The target was acyl carrier protein from Myxococcota.

Target sequence: MQRSELFEMFQRMATEIAEKDFSGVTQDSNIQELGLDSLSTLELVGAMERELGVQIPDEQLVGIQTVGQLLELVENRMA

Starting minibinder sequence: SERRRRIRRKAERLVRSGDSPAEIRRRAARIVSYLQIKIEAAGGGEEAESLRQELDEFQRIFEALLA

Predicted structure:
Amino acid sequence: MQRSELFEMFQRMATEIAEKDFSGVTQDSNIQELGLDSLSTLELVGAMERELGVQIPDEQLVGIQTVGQLLELVENRMA
Amino acid sequence: SERRRRIRRKAERLVRSGDSPAEIRRRAARIVSYLQIKIEAAGGGEEAESLRQELDEFQRIFEALLA
């Protein structure tokens, strides 16, 4: 799956979970500054895991700050 | 408060997700574990305390919704 497809998935799921518009987000965007608190972030990650059939250790999620970092973790688990 | 309302909405979404009760509890357990890891990574202070309050509020609300 291409990075652009993962990014679009992030945007759609984040919009549903946080109930706000994420069309202006970039991969450099800080997840917390987007308004995704810890619970919303884990909800989003869980939704991506279920859709893509991957599992990301929670320890790796704790250090993530940007959208690009999150997508990189997801990509690494797809390999 | 706004934080408490957000936590309630998330707990309600999980309980009303359509998943089995076992799956709902597994997803809740992951939330608890994730918050505990974040608390440990925060190393104490106001951030850790805020995360502990979030964890406690989630657990209280989640269990109340399942009762």

All structures and binding outcomes described here were estimated by computation, and none was measured experimentally.

## Variant 1: Y34S

Y34S, in the binder's second helix, was predicted to be very harmful. The tyrosine had rested against target S38, L42, D58 and L61, and with serine in its place no reliable bound arrangement emerged. A small polar side chain probably could not cover this partly hydrophobic patch as the ring had. The starting design was retained.

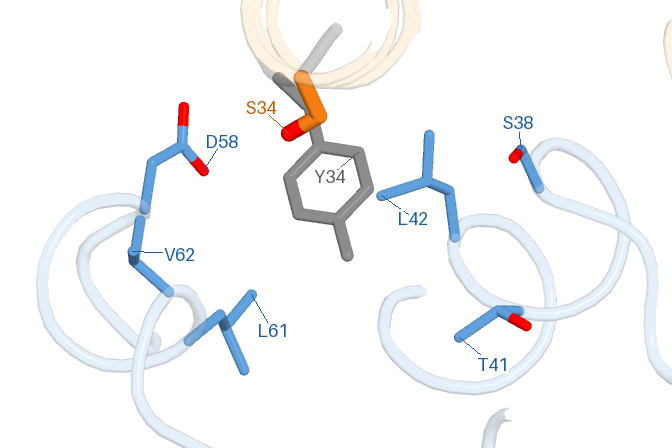
Y34S is shown with the old side chain in gray, the new one in orange, and target residues including S38, L42, D58 and L61 in blue. Throughout, dashed lines are the polar contacts of just the one model drawn; only those that persist from model to model count as bonds in the text.

## Variant 2: I7V and R13K

Together, I7V and R13K in the first helix strengthened predicted binding. Valine kept the isoleucine's contact with target L39, while lysine preserved the arginine's salt bridge to target E43 and also lay against that residue. The closer fit may have helped, although neither mutation was tested alone. This became the best design so far.

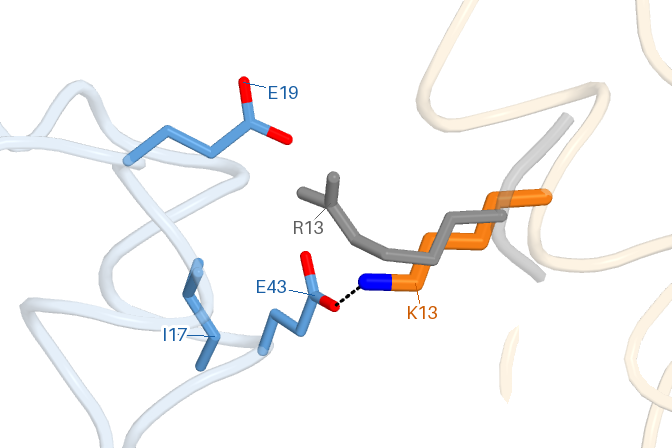
R13K is shown with target I17, E19 and E43.

## Variant 3: R27D and E54Q

Predicted binding was much weaker with R27D in the second helix and E54Q in the third. Binder R27 had been near target R50, and binder E54 near target D37, so both mutations removed a pairing of like charges. However, D27 formed no lasting contact, and Q54 only grazed target D37, S38 and L39, whereas the glutamate had packed against L39. Lost packing may have outweighed any electrostatic relief. Both mutations were dropped.

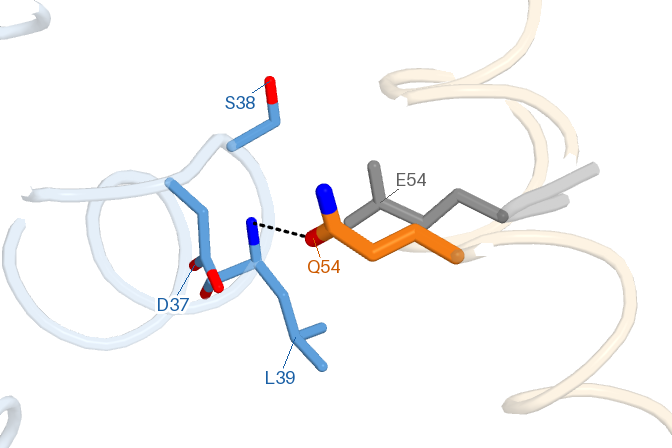
E54Q is shown with target D37, S38 and L39.

## Variant 4: R30K, I37V, K38R and E54D

The combination of R30K, I37V, K38R and E54D was predicted to be very harmful and was discarded. Binder R30 had formed salt bridges with target E49 and D58, hydrogen-bonded to the backbone of I56 and leaned on L42. Binder I37 and K38 had both met target V62, and binder E54 had met target L39.

Although every charge was preserved, the variant could not be placed confidently on the target. Lysine cannot reproduce arginine's spread of hydrogen bonds, which offered one possible explanation, but the other mutations could also have contributed.

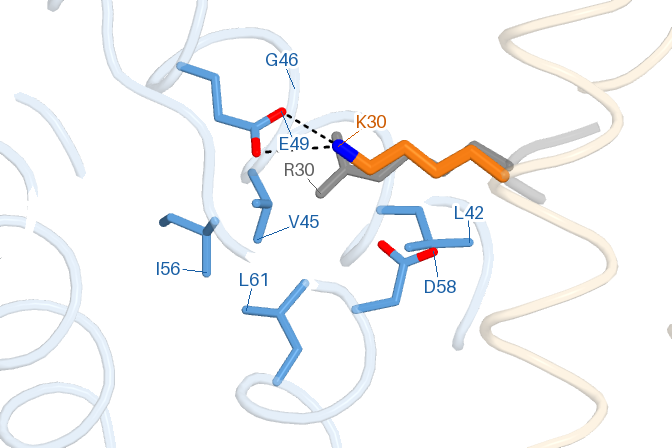
R30K is shown with target residues including L42, E49, I56 and D58.

## Variant 5: I31A and I37L

I31A and I37L, both in the second helix, were jointly predicted to be helpful. Alanine gave up most of the isoleucine's contact with target L42, but leucine at 37 reached target D58 and E59 as well as V62. Binder L35 also settled against target L39, and binder R30 against target D58. Less bulk at one site and a different branching pattern at the other may have let the helix seat better. Both were carried forward.

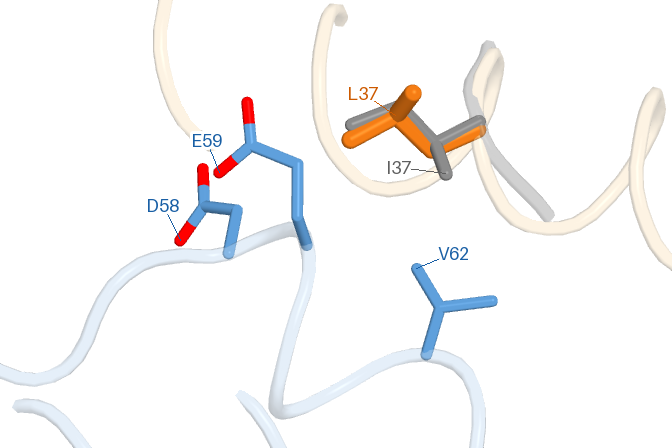
I37L is shown with target D58, E59 and V62.

## Variant 6: R27K and E54F

Pairing R27K with E54F weakened predicted binding. Lysine left a positive charge beside target R50, while phenylalanine removed the negative charge near target D37 and maintained contact with target L39. These contacts did not readily explain the loss, and neither mutation was kept.

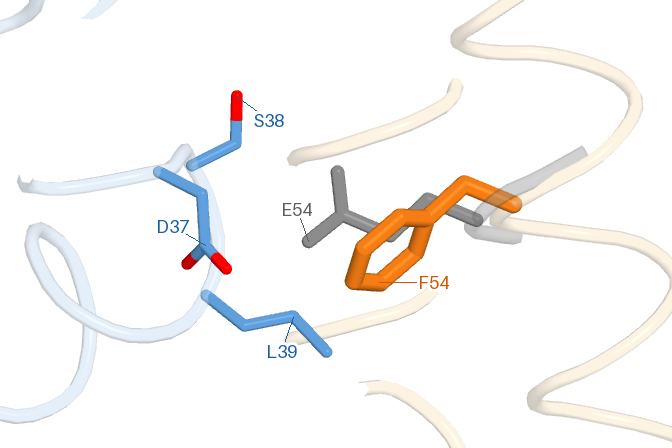
E54F is shown with target D37, S38 and L39.

## Variant 7: E47A

E47A, in the third helix, was predicted to be harmless, leaving binding about the same. Neither glutamate nor alanine made a persistent contact with the target, consistent with a position that contributed little to recognition. The best design so far retained E47.

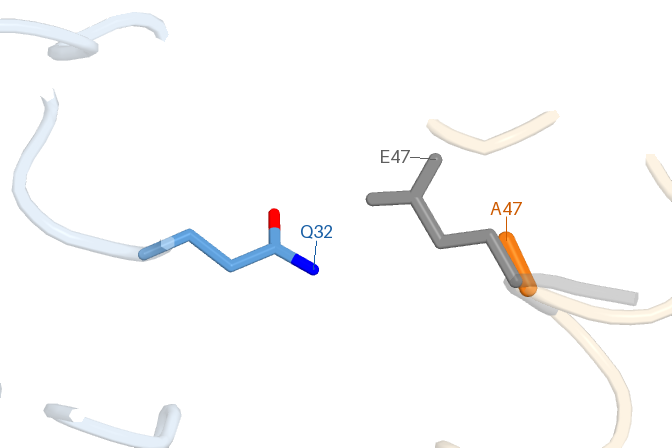
E47A is shown with target Q32.

## Variant 8: K13H, L35H, E47N and L51N

With K13H, L35H, E47N and L51N, predicted binding became far weaker. Binder K13 had paired with target E43, and binder L35 had lain against target L39. In the third helix, L51 had only brushed target S38, and E47 had no regular partner. No dependable complex was obtained, plausibly because mostly neutral histidine was a poor substitute for lysine and both leucines had become polar. The set was rejected.

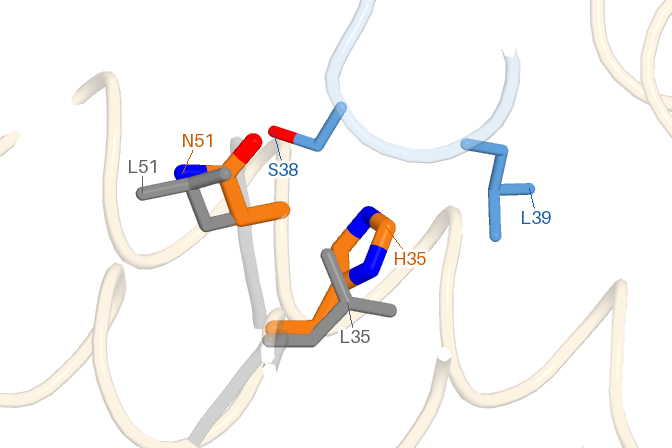
L35H and L51N are shown with target S38 and L39.

## Variant 9: R30L and L35T

R30L and L35T in the second helix were predicted to be severely harmful together, and no convincing binding geometry remained. Leucine could not supply the arginine's salt bridges to target E49 and D58 or its hydrogen bond to the target backbone. Threonine at 35 offered less hydrophobic surface for target L39. Either loss could have mattered, and both mutations were abandoned.

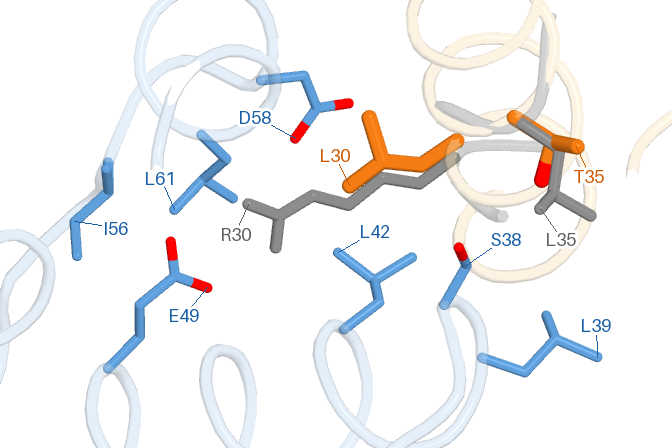
R30L and L35T are overlaid on the earlier design's pose, with target residues including L39, E49, I56 and D58.

## Variant 10: V7Y

On its own, V7Y in the first helix made predicted binding much weaker. Valine by now only skimmed target L39. Tyrosine pressed against it, but binder E54 lost its own contact with that leucine. The larger ring therefore seemed to gain its contact by disturbing the surrounding fit. Valine stayed.

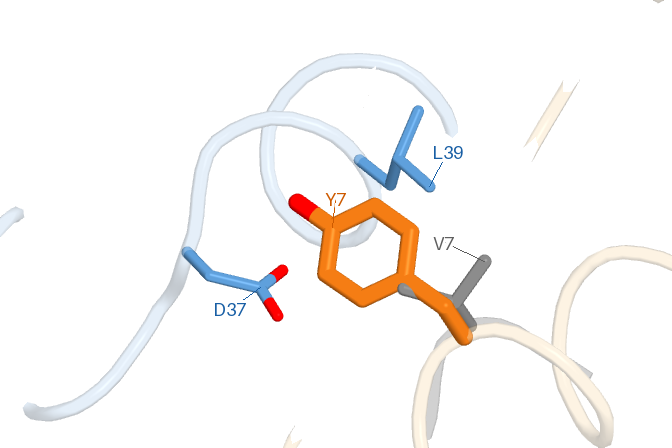
V7Y is shown with target D37 and L39.

## Variant 11: A11V, S33R and E57D

A11V, S33R and E57D, one in each helix, gave stronger predicted binding. Where serine had made no lasting contact, R33 formed a salt bridge with target D58, although binder R30 and Y34 ceased to pack against that aspartate. Binder positions 11 and 57 did not engage the target before or after. The new charge pair was a plausible contributor, but indirect effects of the other mutations could not be excluded. All three entered the best design so far.

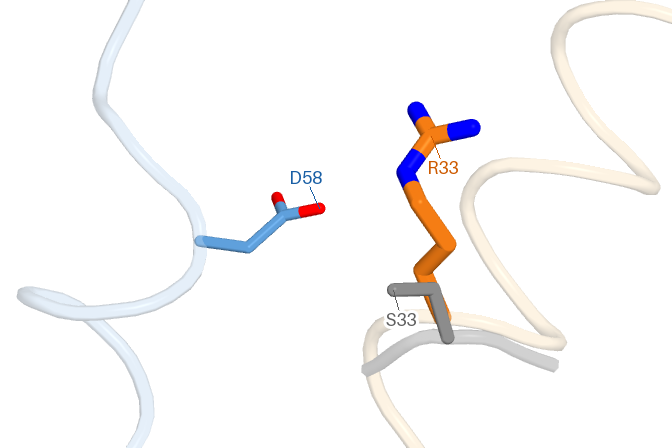
S33R is shown with target D58.

## Variant 12: R27W, A31P and K38L

Introducing R27W, A31P and K38L into the second helix was predicted to be very harmful. Tryptophan removed the like charge near target R50 but found no stable partner. Proline contacted target L42, and leucine kept the lysine's contact with target V62 while losing that with S38. Binder R30 regained packing against target D58, but binder Y34 lost contact with target V62. Proline lacks the backbone hydrogen needed within a helix and may have distorted this one, though its effect was not isolated. None was retained.

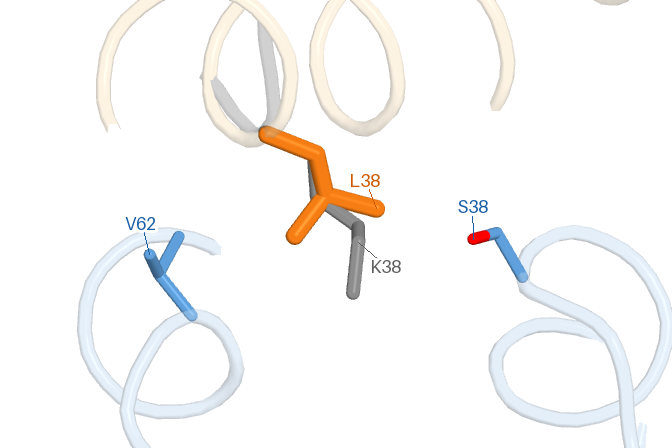
K38L is shown with target S38 and V62.

## Variant 13: E54T

The single mutation E54T was predicted to be helpful and was carried forward. Threonine preserved contact with target L39 while removing the negative charge beside target D37. Glutamine and phenylalanine had also removed that charge, but in unsuccessful variants that changed binder position 27 as well. A reasonable inference was that this site suited a compact, neutral side chain that still reached the leucine.

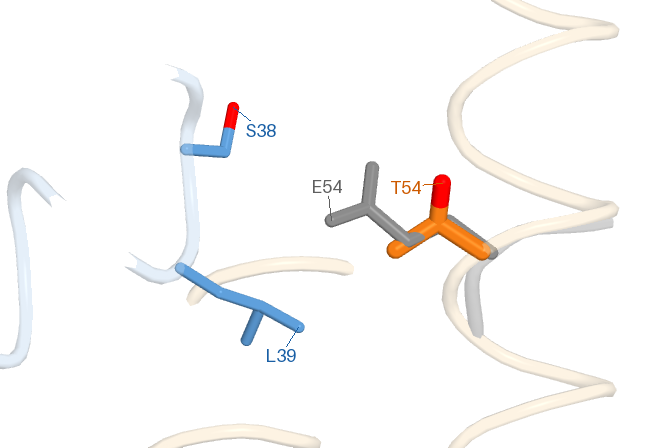
E54T is shown with target S38 and L39.

## Variant 14: K10H, R30I, R33A and F58K

Predicted binding was far weaker after K10H, R30I, R33A and F58K. Binder K10 had made a hydrogen bond to target S40 and a salt bridge to E43, and binder R30 had bridged target E49 and D58. Binder R33 was by then only marginally in touch with target D58, while binder F58 rested on target L39. The variant had no trustworthy placement, probably reflecting some mixture of lost salt bridges and a new charge beside a hydrophobic residue. It was set aside.

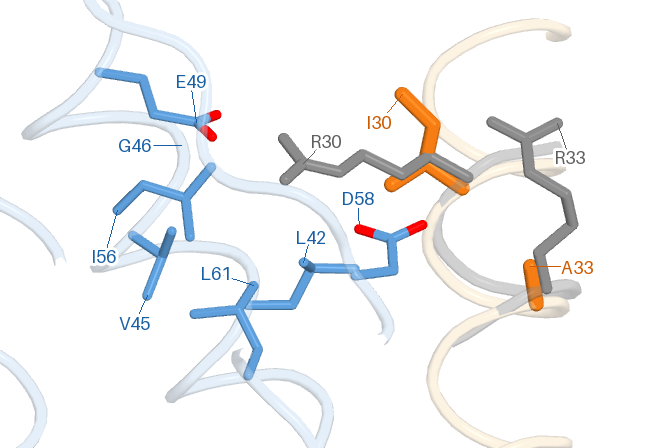
R30I and R33A are overlaid on the earlier design's pose, with target residues including L42, E49, I56 and D58.

## Variant 15: D19L, Y34F, L66T and A67S

D19L, Y34F, L66T and A67S together strengthened predicted binding. Phenylalanine met target S38, L42, L61 and V62 just as tyrosine had, suggesting that the hydroxyl was dispensable. The other mutations, in a loop and at the binder's C-terminal end, made no sustained target contact. Binder R27 gained packing against target R50 despite their like charges. No single mutation could be credited, and all four were kept.

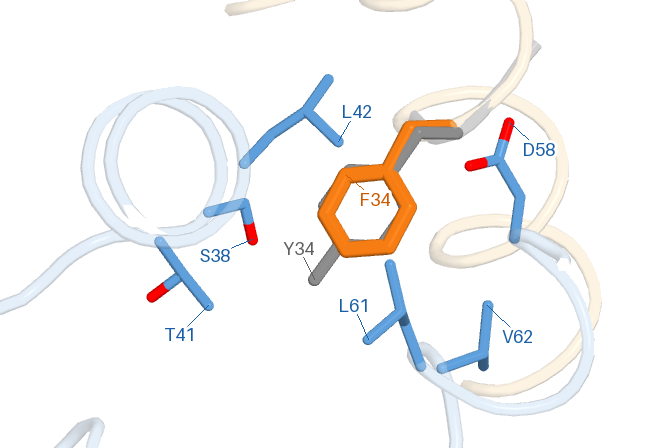
Y34F is shown with target residues including S38, L42, L61 and V62.

## Variant 16: V7F

V7F was predicted to be strongly harmful. Phenylalanine made fuller contact with target L39 than valine had, but binder K10 lost its packing against target L39 and S40 and exchanged its salt bridge to target E43 for one to D37. As with tyrosine, an aromatic ring here appeared to disrupt a neighbor's interactions. The mutation was not adopted.

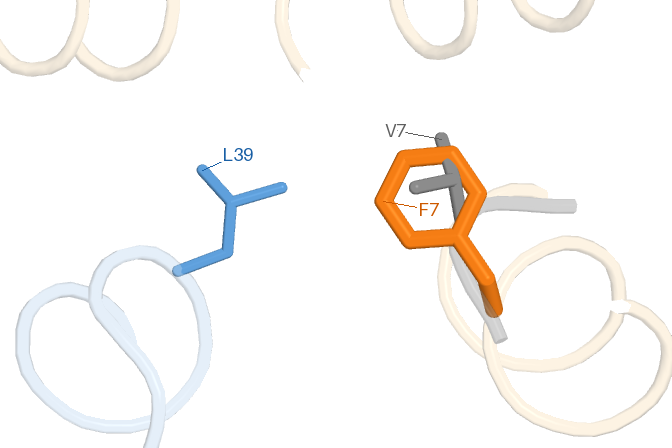
V7F is shown with target L39.

## The resulting design and the target's preferences

Variant 15 was the best design overall, with much stronger predicted binding than the starting design and a confidently modelled interface.

Final sequence: SERRRRVRRKVEKLVRSGLSPAEIRRRAARAVRFLQLKIEAAGGGEEAESLRQTLDDFQRIFEALTS

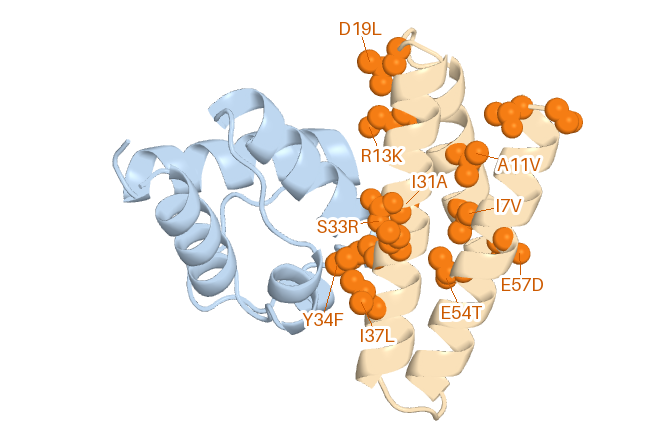
The final complex is shown with the target in pale blue, the binder in pale orange, and side chains that differ from the start as orange spheres.

The predictions favored a hydrophobic center bordered by positive side chains facing the target's acidic residues. An aromatic ring at binder position 34 covered target L42, L61 and V62, with binder L37 and K38 also meeting V62. Binder L35, F58 and a small, neutral T54 gathered around target L39. At the edges, binder K10 and K13 paired with target E43, while arginine at binder position 30 linked target E49, D58 and the I56 backbone. Every variant replacing that arginine fared much worse, although each carried other mutations too.

The clearest things to avoid, according to the predictions, were serine in place of the ring at binder position 34, aromatic bulk at 7, and a negative charge at 54 beside target D37. Combined mutations argued more tentatively against polar residues at binder positions 35 and 58 and proline in the second helix. Fuller contact by one side chain was not favored when it cost a neighbor its established interactions.